Interviewer: The target is an MCpol domain-containing protein, possibly just one domain of it: MPFAIIDGDDIGNKVESFILANDVANFIESSRRINFELEGLATRMKELPGVSLVHAGGDSLLIEMEDEAVGLVVEVVNMEQKPGSLTFSAGIGSTLRRSFMALRMAKSSGKCRVVRFEEERE

The starting design is a 66-residue minibinder: MTEEEKLRIRRAVRAEYLERLKTEDPDAVIRELFYAAEALEDNDTTDAYTNALADIYREVLRRRAE

Predicted structure:
Amino acid sequence: MPFAIIDGDDIGNKVESFILANDVANFIESSRRINFELEGLATRMKELPGVSLVHAGGDSLLIEMEDEAVGLVVEVVNMEQKPGSLTFSAGIGSTLRRSFMALRMAKSSGKCRVVRFEEERE
Amino acid sequence: MTEEEKLRIRRAVRAEYLERLKTEDPDAVIRELFYAAEALEDNDTTDAYTNALADIYREVLRRRAE
Repeated sequence: MPFAIIDGDDIGNKVESFILANDVANFIESSRRINFELEGLATRMKELPGVSLVHAGGDSLLIEMEDEAVGLVVEVVNMEQKPGSLTFSAGIGSTLRRSFMALRMAKSSGKCRVVRFEEERE
Repeated sequence: MTEEEKLRIRRAVRAEYLERLKTEDPDAVIRELFYAAEALEDNDTTDAYTNALADIYREVLRRRAE
């Protein structure tokens, strides 16, 4: 069963800019919106057939899914992207380790995307 | 391992695989580096290799967008 690690992009940067500006109101609003979006994403993932939410923490989700559900998970992540506001990067692989490595590829190549590592066919 | 040492490894691995991109299929180069990083047992070395992998992947995408 493949894993997906889904991580909110630039969460720290968004919040820190308000802190540095002493902008308490926007800090609170930004934090609430981030939490709302992550909770909504987790709910949508749990509704998908063949998808299990393994962990939801801080600014990330860990999902386990049947092979047939991978396309649905990718579609939901892409539909939840809000460029200019909150975007997500995701890594998908056959193990947790591979999923993490794929996530780093997604983050480094521009964020706001899903990278899936698939083994080479024989 | 220090952060400075990890950065040296990252740069060395990146340089090696950038050289391979000159003559080899980019998808094969990415896959080989992915497997090399996965095979490592030391977490700090794995981290450096995974960051180099991300650098190579970004470069391949940049070249394909030209």

Where do they meet?

Designer: The binder's second and third helices cover target Met101, Met105 and Phe117, a hydrophobic patch flanked by Arg97, Arg98 and Arg104. All structures and binding effects here are computed, not measured. Each mutant is compared with the parent, the best design so far.

Interviewer: Is there any binding benefit from I30L?

Designer: Ile30, in the binder's second helix, grazes target Met105. No benefit is predicted, and the edit is a severe liability. The mutant has no reliable placement on the target, which so slight a contact doesn't explain.

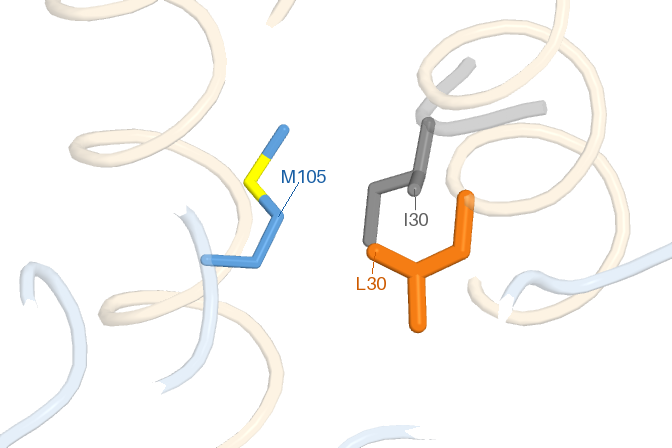
I30L beside target Met105, with the old side chain gray, the new one orange and target residues blue. In every panel, a dashed line is a polar contact in that particular model; some don't hold up in repeat predictions, and the text doesn't count them.

Interviewer: Would A54L hurt the binder's grip?

Designer: Ala54, in the third helix, rests against target Arg104 and makes a backbone hydrogen bond to Ser108. Yes, predicted binding weakens greatly. No convincing complex forms, probably because leucine needs more room than this close approach allows.

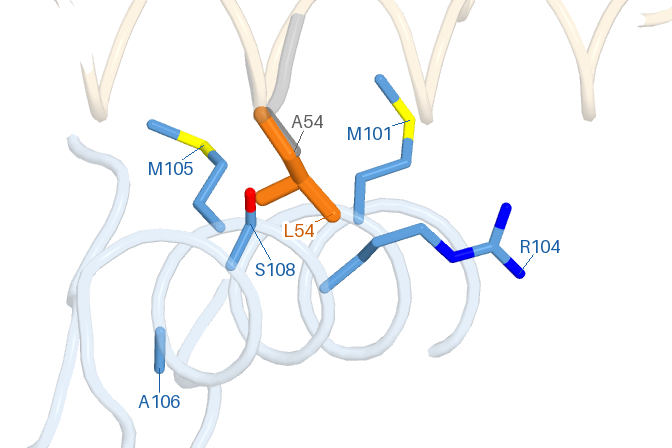
A54L overlaid on the parent's pose, with target Met101, Arg104, Met105 and Ser108.

Interviewer: Describe the change in predicted affinity from E38S.

Designer: Glu38, in the second helix, forms a salt bridge with target Arg98, lies against it and Met101, and makes a backbone hydrogen bond to Arg97. Predicted affinity falls steeply, and the binding mode becomes uncertain. A short, neutral serine probably cannot replace an acid among these arginines.

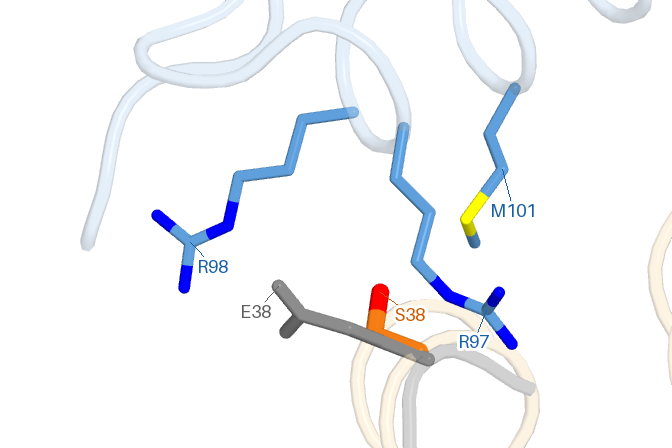
E38S overlaid on the parent's pose, with target Arg97, Arg98 and Met101.

Interviewer: If the binder carried D47L/Y57I/R58K, would binding get stronger?

Designer: All are in the third helix. Asp47 pairs with target Arg104, Tyr57 covers target Met105, Ser109 and Val115, and Arg58 brushes target Ser108. No, binding is expected to be far weaker, with no dependable pose. Losing the salt bridge or the broad aromatic ring could be responsible, but the effects can't be separated.

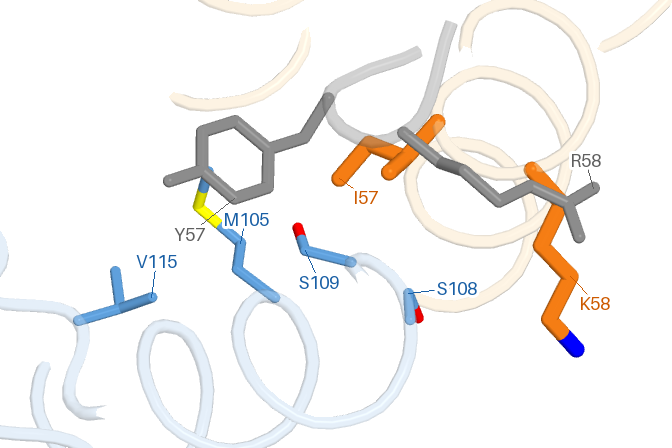
Y57I and R58K with target Met105, Ser108, Ser109 and Val115.

Interviewer: State whether L40D is favourable or unfavourable.

Designer: Leu40, in a binder loop, makes a backbone hydrogen bond to target Arg97. The prediction is strongly unfavourable, and the binder finds no clear placement. Aspartate could make the same backbone bond, so perhaps leucine helps shape the loop.

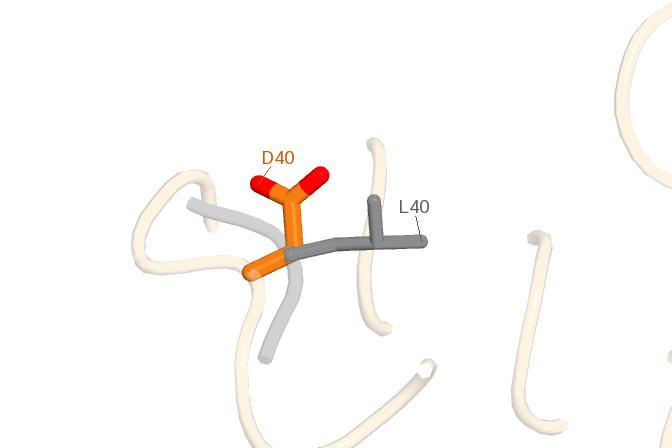
L40D, with no target residue close enough to be drawn.

Interviewer: Is E38D better, worse or the same as the parent?

Designer: This shortens the binder glutamate that contacts target Arg97, Arg98 and Met101. Predicted binding is better, and this becomes the parent. Asp38 keeps the backbone hydrogen bond and forms salt bridges with both Arg97 and Arg98, so the shorter acid seems to place its charge better. Elsewhere, binder Ala37 meets target Met101 and binder Asp47 gains a backbone hydrogen bond to Arg104, while binder Arg31 stops packing against target Glu120.

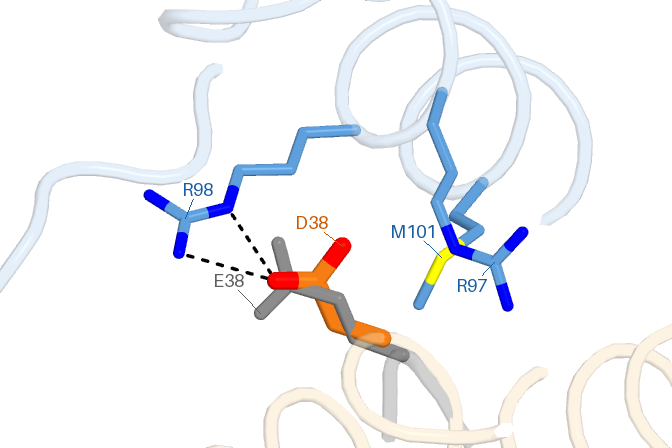
E38D with target Arg97, Arg98 and Met101.

Interviewer: Any binding benefit from N43L?

Designer: Asn43, at the start of the third helix, has no lasting target contact. Yes, there is a predicted benefit, and the edit is carried forward. Leu43 only skims target Arg97, so the contacts explain little. Leucine may steady the local fold.

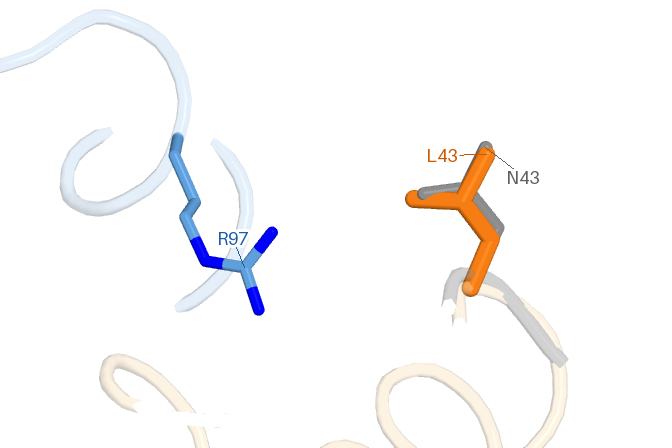
N43L with target Arg97.

Interviewer: Would I30L hurt the grip of this parent?

Designer: Binder Ile30 still just reaches target Met105. Yes, modelled binding weakens sharply. Leu30 holds no consistent contact, the binder shifts, and its Asp38 loses packing against target Met101. Moving the side chain's branch point may alter how the helix sits in this background.

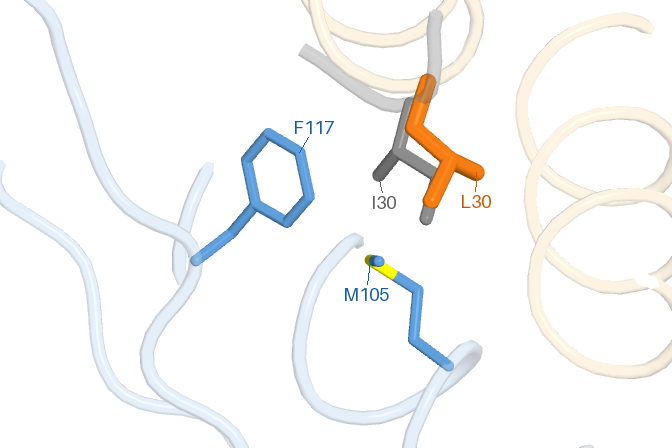
I30L with target Met105 and Phe117.

Interviewer: How does predicted affinity change with L40D/L43W/L53M?

Designer: Binder Leu40 bonds to target Arg97 through the backbone, Leu43 grazes that arginine, and Leu53, in the third helix, sits against target Met105. Predicted affinity drops a long way, leaving no credible complex. L40D was damaging alone and may be enough to explain this, so the other edits can't be judged.

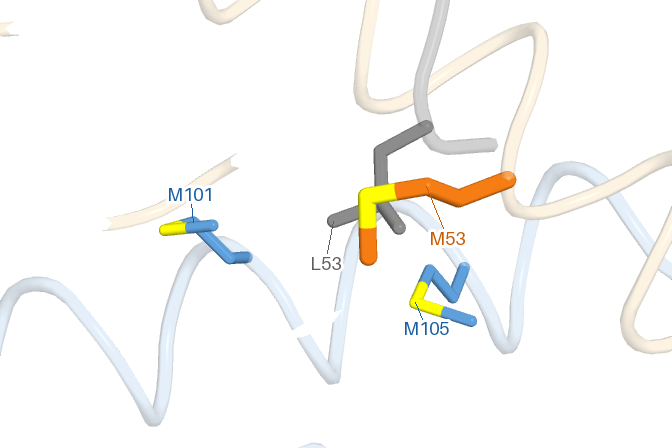
L53M with target Met101 and Met105.

Interviewer: If the binder carried D38E, would it bind more strongly?

Designer: In this parent, Asp38 bridges to target Arg97 and Arg98 and also touches Met101. No, binding is predicted to weaken instead. Glutamate keeps the packing, the backbone bond and the Arg98 salt bridge, but loses the one to Arg97. That supports the idea that the acid's length matters.

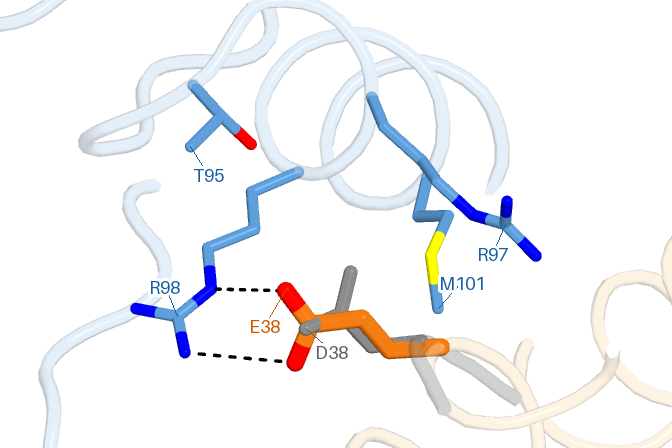
D38E with target Thr95, Arg97, Arg98 and Met101.

Interviewer: Is E16A/T50L/R58H favourable or unfavourable?

Designer: Glu16, in the first helix, makes no regular target contact. In the third, Thr50 lies against target Met101 and Arg104, and Arg58 against target Ser108. The computed effect is very unfavourable. Leu50 adds target Phe100 to its partners, His58 hydrogen-bonds to the Ser108 backbone, and binder Leu61 settles against target Ser109, but binder Ala54 loses its packing with Arg104. Bulk at position 50 might disturb that arginine, though no edit is isolated. New contacts need not mean a better interface.

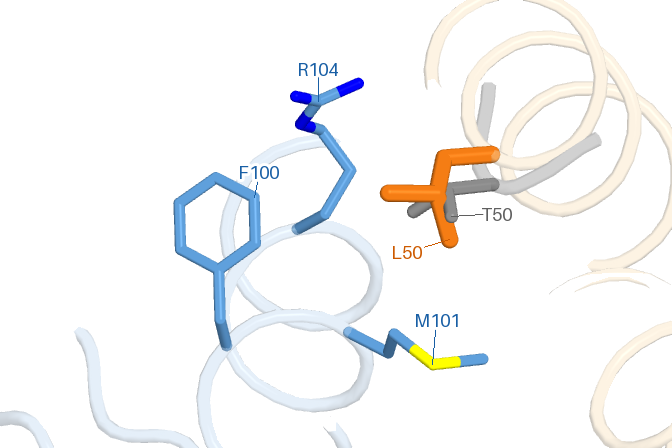
T50L with target Phe100, Met101 and Arg104.

Interviewer: Is L61S better, worse or the same?

Designer: Leu61, late in the third helix, lightly touches target Ser109 and Arg113. Predicted binding is about the same, and the parent stays. Serine still brushes Ser109, suggesting an edge position that contributes little.

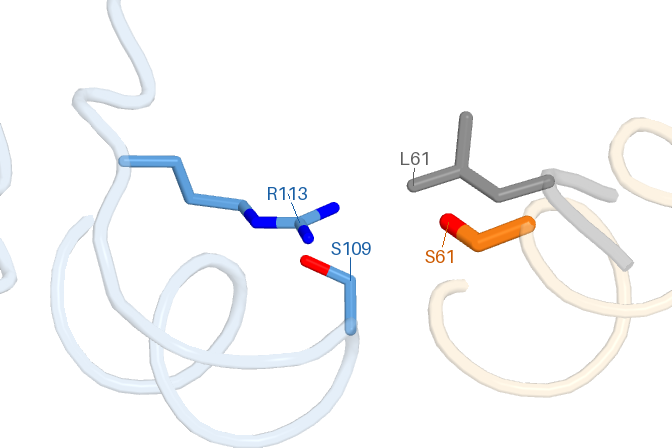
L61S with target Ser109 and Arg113.

Interviewer: Does F34Y/L43D/N51Y bring any benefit?

Designer: Phe34, in the second helix, nestles among target Arg98, Met101, Met105 and Phe117. Binder Leu43 skims Arg97, and Asn51, in the third helix, packs against and hydrogen-bonds to target Arg104. None is predicted, and the set is a major liability with no settled pose. Burying a tyrosine hydroxyl in the hydrophobic patch could be costly, but either other edit could also be responsible.

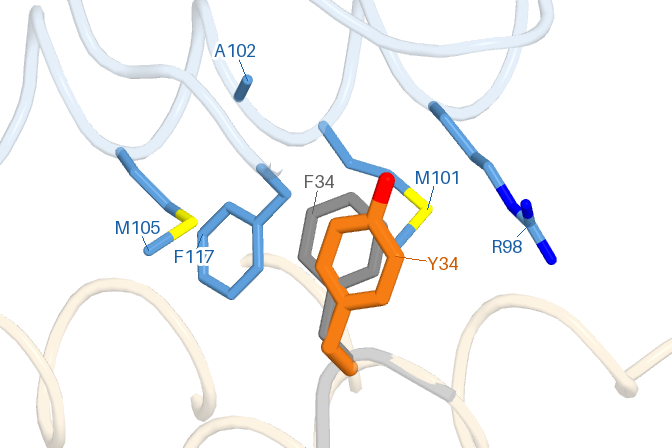
F34Y with target Arg98, Met101, Met105 and Phe117.

Interviewer: Would L40K loosen the binder's hold?

Designer: This replaces the loop leucine with the backbone bond to target Arg97. Yes, expected binding is much weaker, and the placement is unreliable. Lysine may repel the arginine, but since aspartate also fares badly here, losing leucine is the simpler explanation.

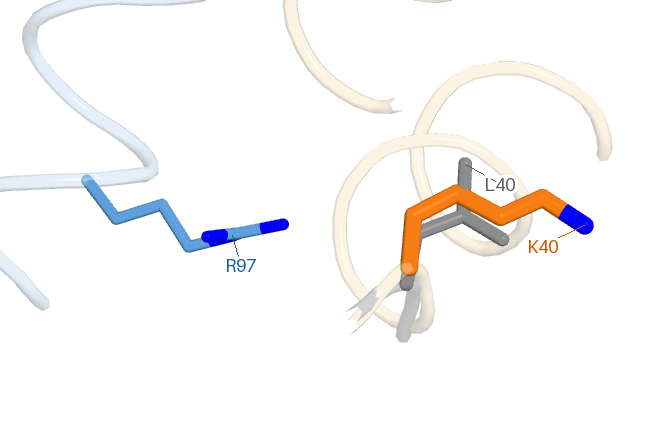
L40K overlaid on the parent's pose, with target Arg97.

Interviewer: Describe the predicted effect of F34Y/T46D/N51Y.

Designer: Binder Phe34 occupies the hydrophobic patch and Asn51 holds target Arg104. Thr46, in the third helix, touches and hydrogen-bonds to target Arg97. Predicted affinity falls heavily, with no trustworthy complex. Both mutants carrying F34Y/N51Y behave this way, which casts suspicion on the tyrosines without singling out either.

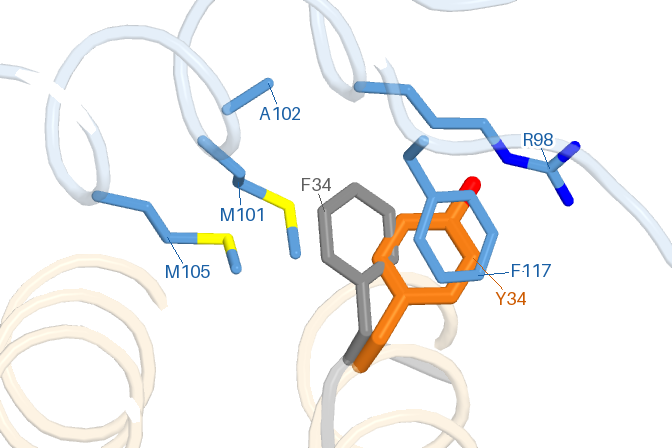
F34Y overlaid on the parent's pose, with target Arg98, Met101, Met105 and Phe117.

Interviewer: With L43Q, would binding get stronger?

Designer: Binder Leu43 has only its glancing contact with target Arg97. No, predicted binding weakens greatly, and no clear pose emerges. Leucine outranks both asparagine and glutamine here, hinting that hydrophobic character helps, but the contacts don't explain the size of the loss.

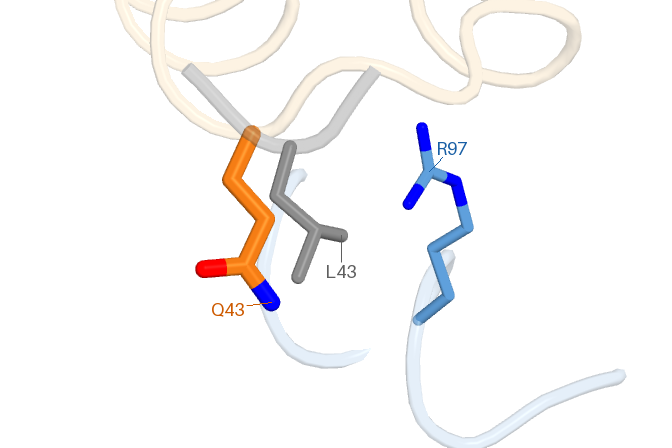
L43Q with target Arg97.

Interviewer: State whether T50Y/D55L/Y57L is favourable or unfavourable.

Designer: Along the third helix, Thr50 meets target Met101 and Arg104, Asp55 grazes target Ser108, and Tyr57 spans target Met105, Ser109 and Val115. It is predicted to be highly unfavourable, leaving the binder's position uncertain. Crowding at 50 or loss of the ring at 57 would fit the earlier mutants, though neither change appears alone.

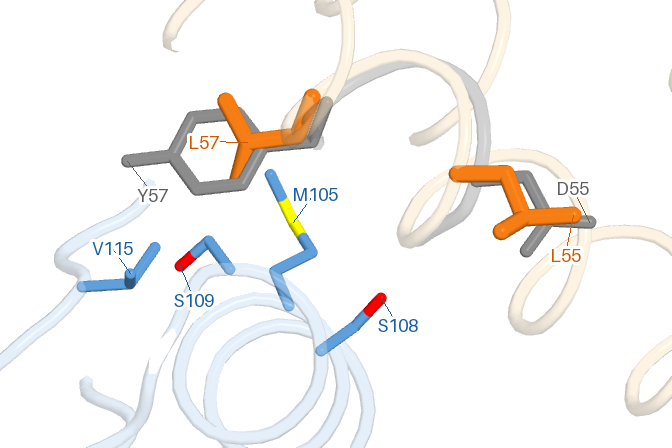
Y57L and D55L overlaid on the parent's pose, with target Met105, Ser108, Ser109 and Val115.

Interviewer: How does A54Y compare with the parent?

Designer: Binder Ala54 sits close against target Arg104, with its backbone bond to Ser108. Modelled binding is far worse. Tyr54 contacts Arg104, Met105 and Ser108, but Arg104 loses its salt bridge with binder Asp47, its packing with Thr50 and its hydrogen bond with Asn51. As with leucine, the side chain seems too large, and here it appears to disrupt the network around that arginine.

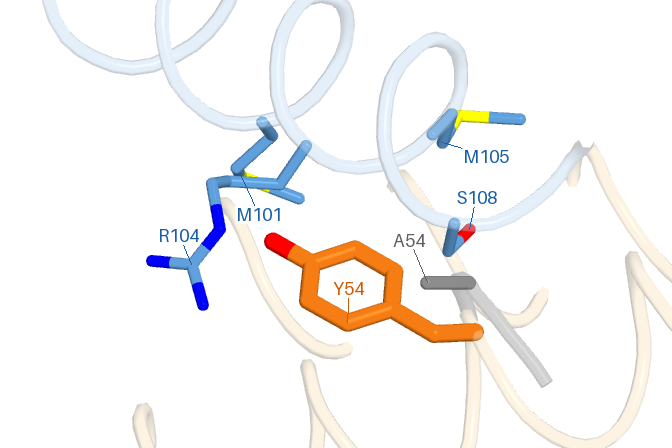
A54Y with target Met101, Arg104, Met105 and Ser108.

Interviewer: Any binding benefit from I30L/T46A/N51D?

Designer: Binder Ile30 brushes target Met105, while Thr46 and Asn51 touch and hydrogen-bond to target Arg97 and Arg104 respectively. Yes, there is a predicted benefit, and all three edits are kept. Leu30 lies against target Phe117, Ala46 only grazes Arg97, and Asp51 forms a salt bridge with Arg104 while still packing against it. Binder Tyr35 loses its Phe117 contact, and Asp38 its salt bridge to Arg97. A second acid at Arg104 plausibly outweighs those losses, but no single edit can take the credit. I30L was harmful alone, so its effect may depend on its companions.

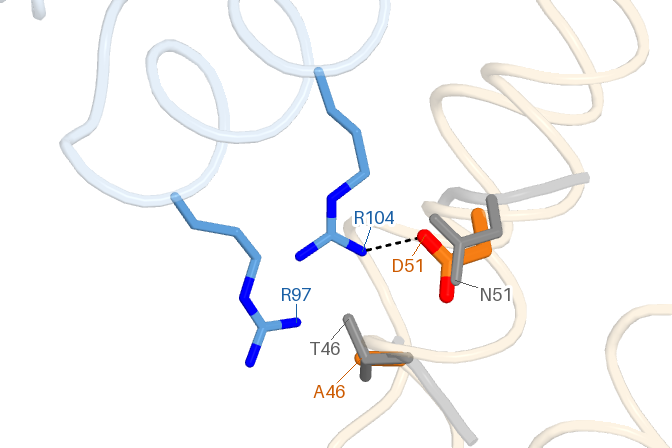
N51D and T46A with target Arg97 and Arg104.

Interviewer: Which design is best overall?

Designer: The one carrying I30L/E38D/N43L/T46A/N51D, with a confidently modelled interface and predicted binding far better than the start: MTEEEKLRIRRAVRAEYLERLKTEDPDAVLRELFYAADALEDLDTADAYTDALADIYREVLRRRAE

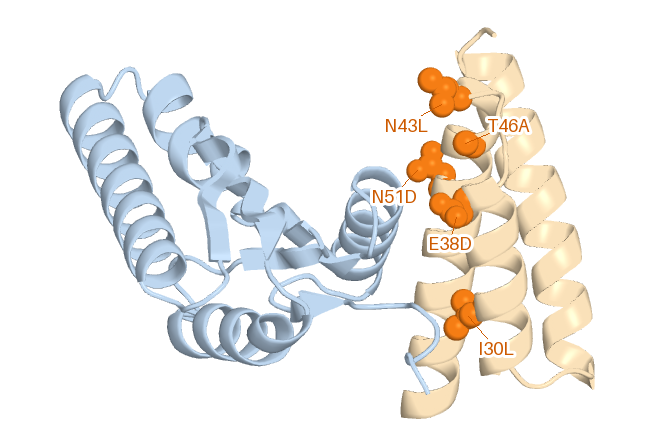
The whole final complex, with the target pale blue, the binder pale orange and side chains that differ from the start as orange spheres.

Interviewer: What does this target want from a binder?

Designer: The predictions favour a hydrophobic centre bordered by well-placed acids. Binder Phe34, Leu53 and Tyr57 cover the surface around target Met105, with Phe34 and Leu30 reaching Phe117. The case for these side chains rests mainly on contacts and combined edits. At binder position 38, facing target Arg97 and Arg98, aspartate is preferred to glutamate, and serine does badly. Binder Asp47 and Asp51 pair with target Arg104, while compact Thr50 and Ala54 pack beside it.

The predictions also favour leucine at binder positions 40 and 43, despite little side-chain contact with the target, whereas position 61 tolerates serine. They argue against bulk at 54, either charge at 40 and polar amides at 43. Less certainly, they disfavour large residues at 50, tyrosines at 34 and 51 together, and removing the aromatic ring at 57.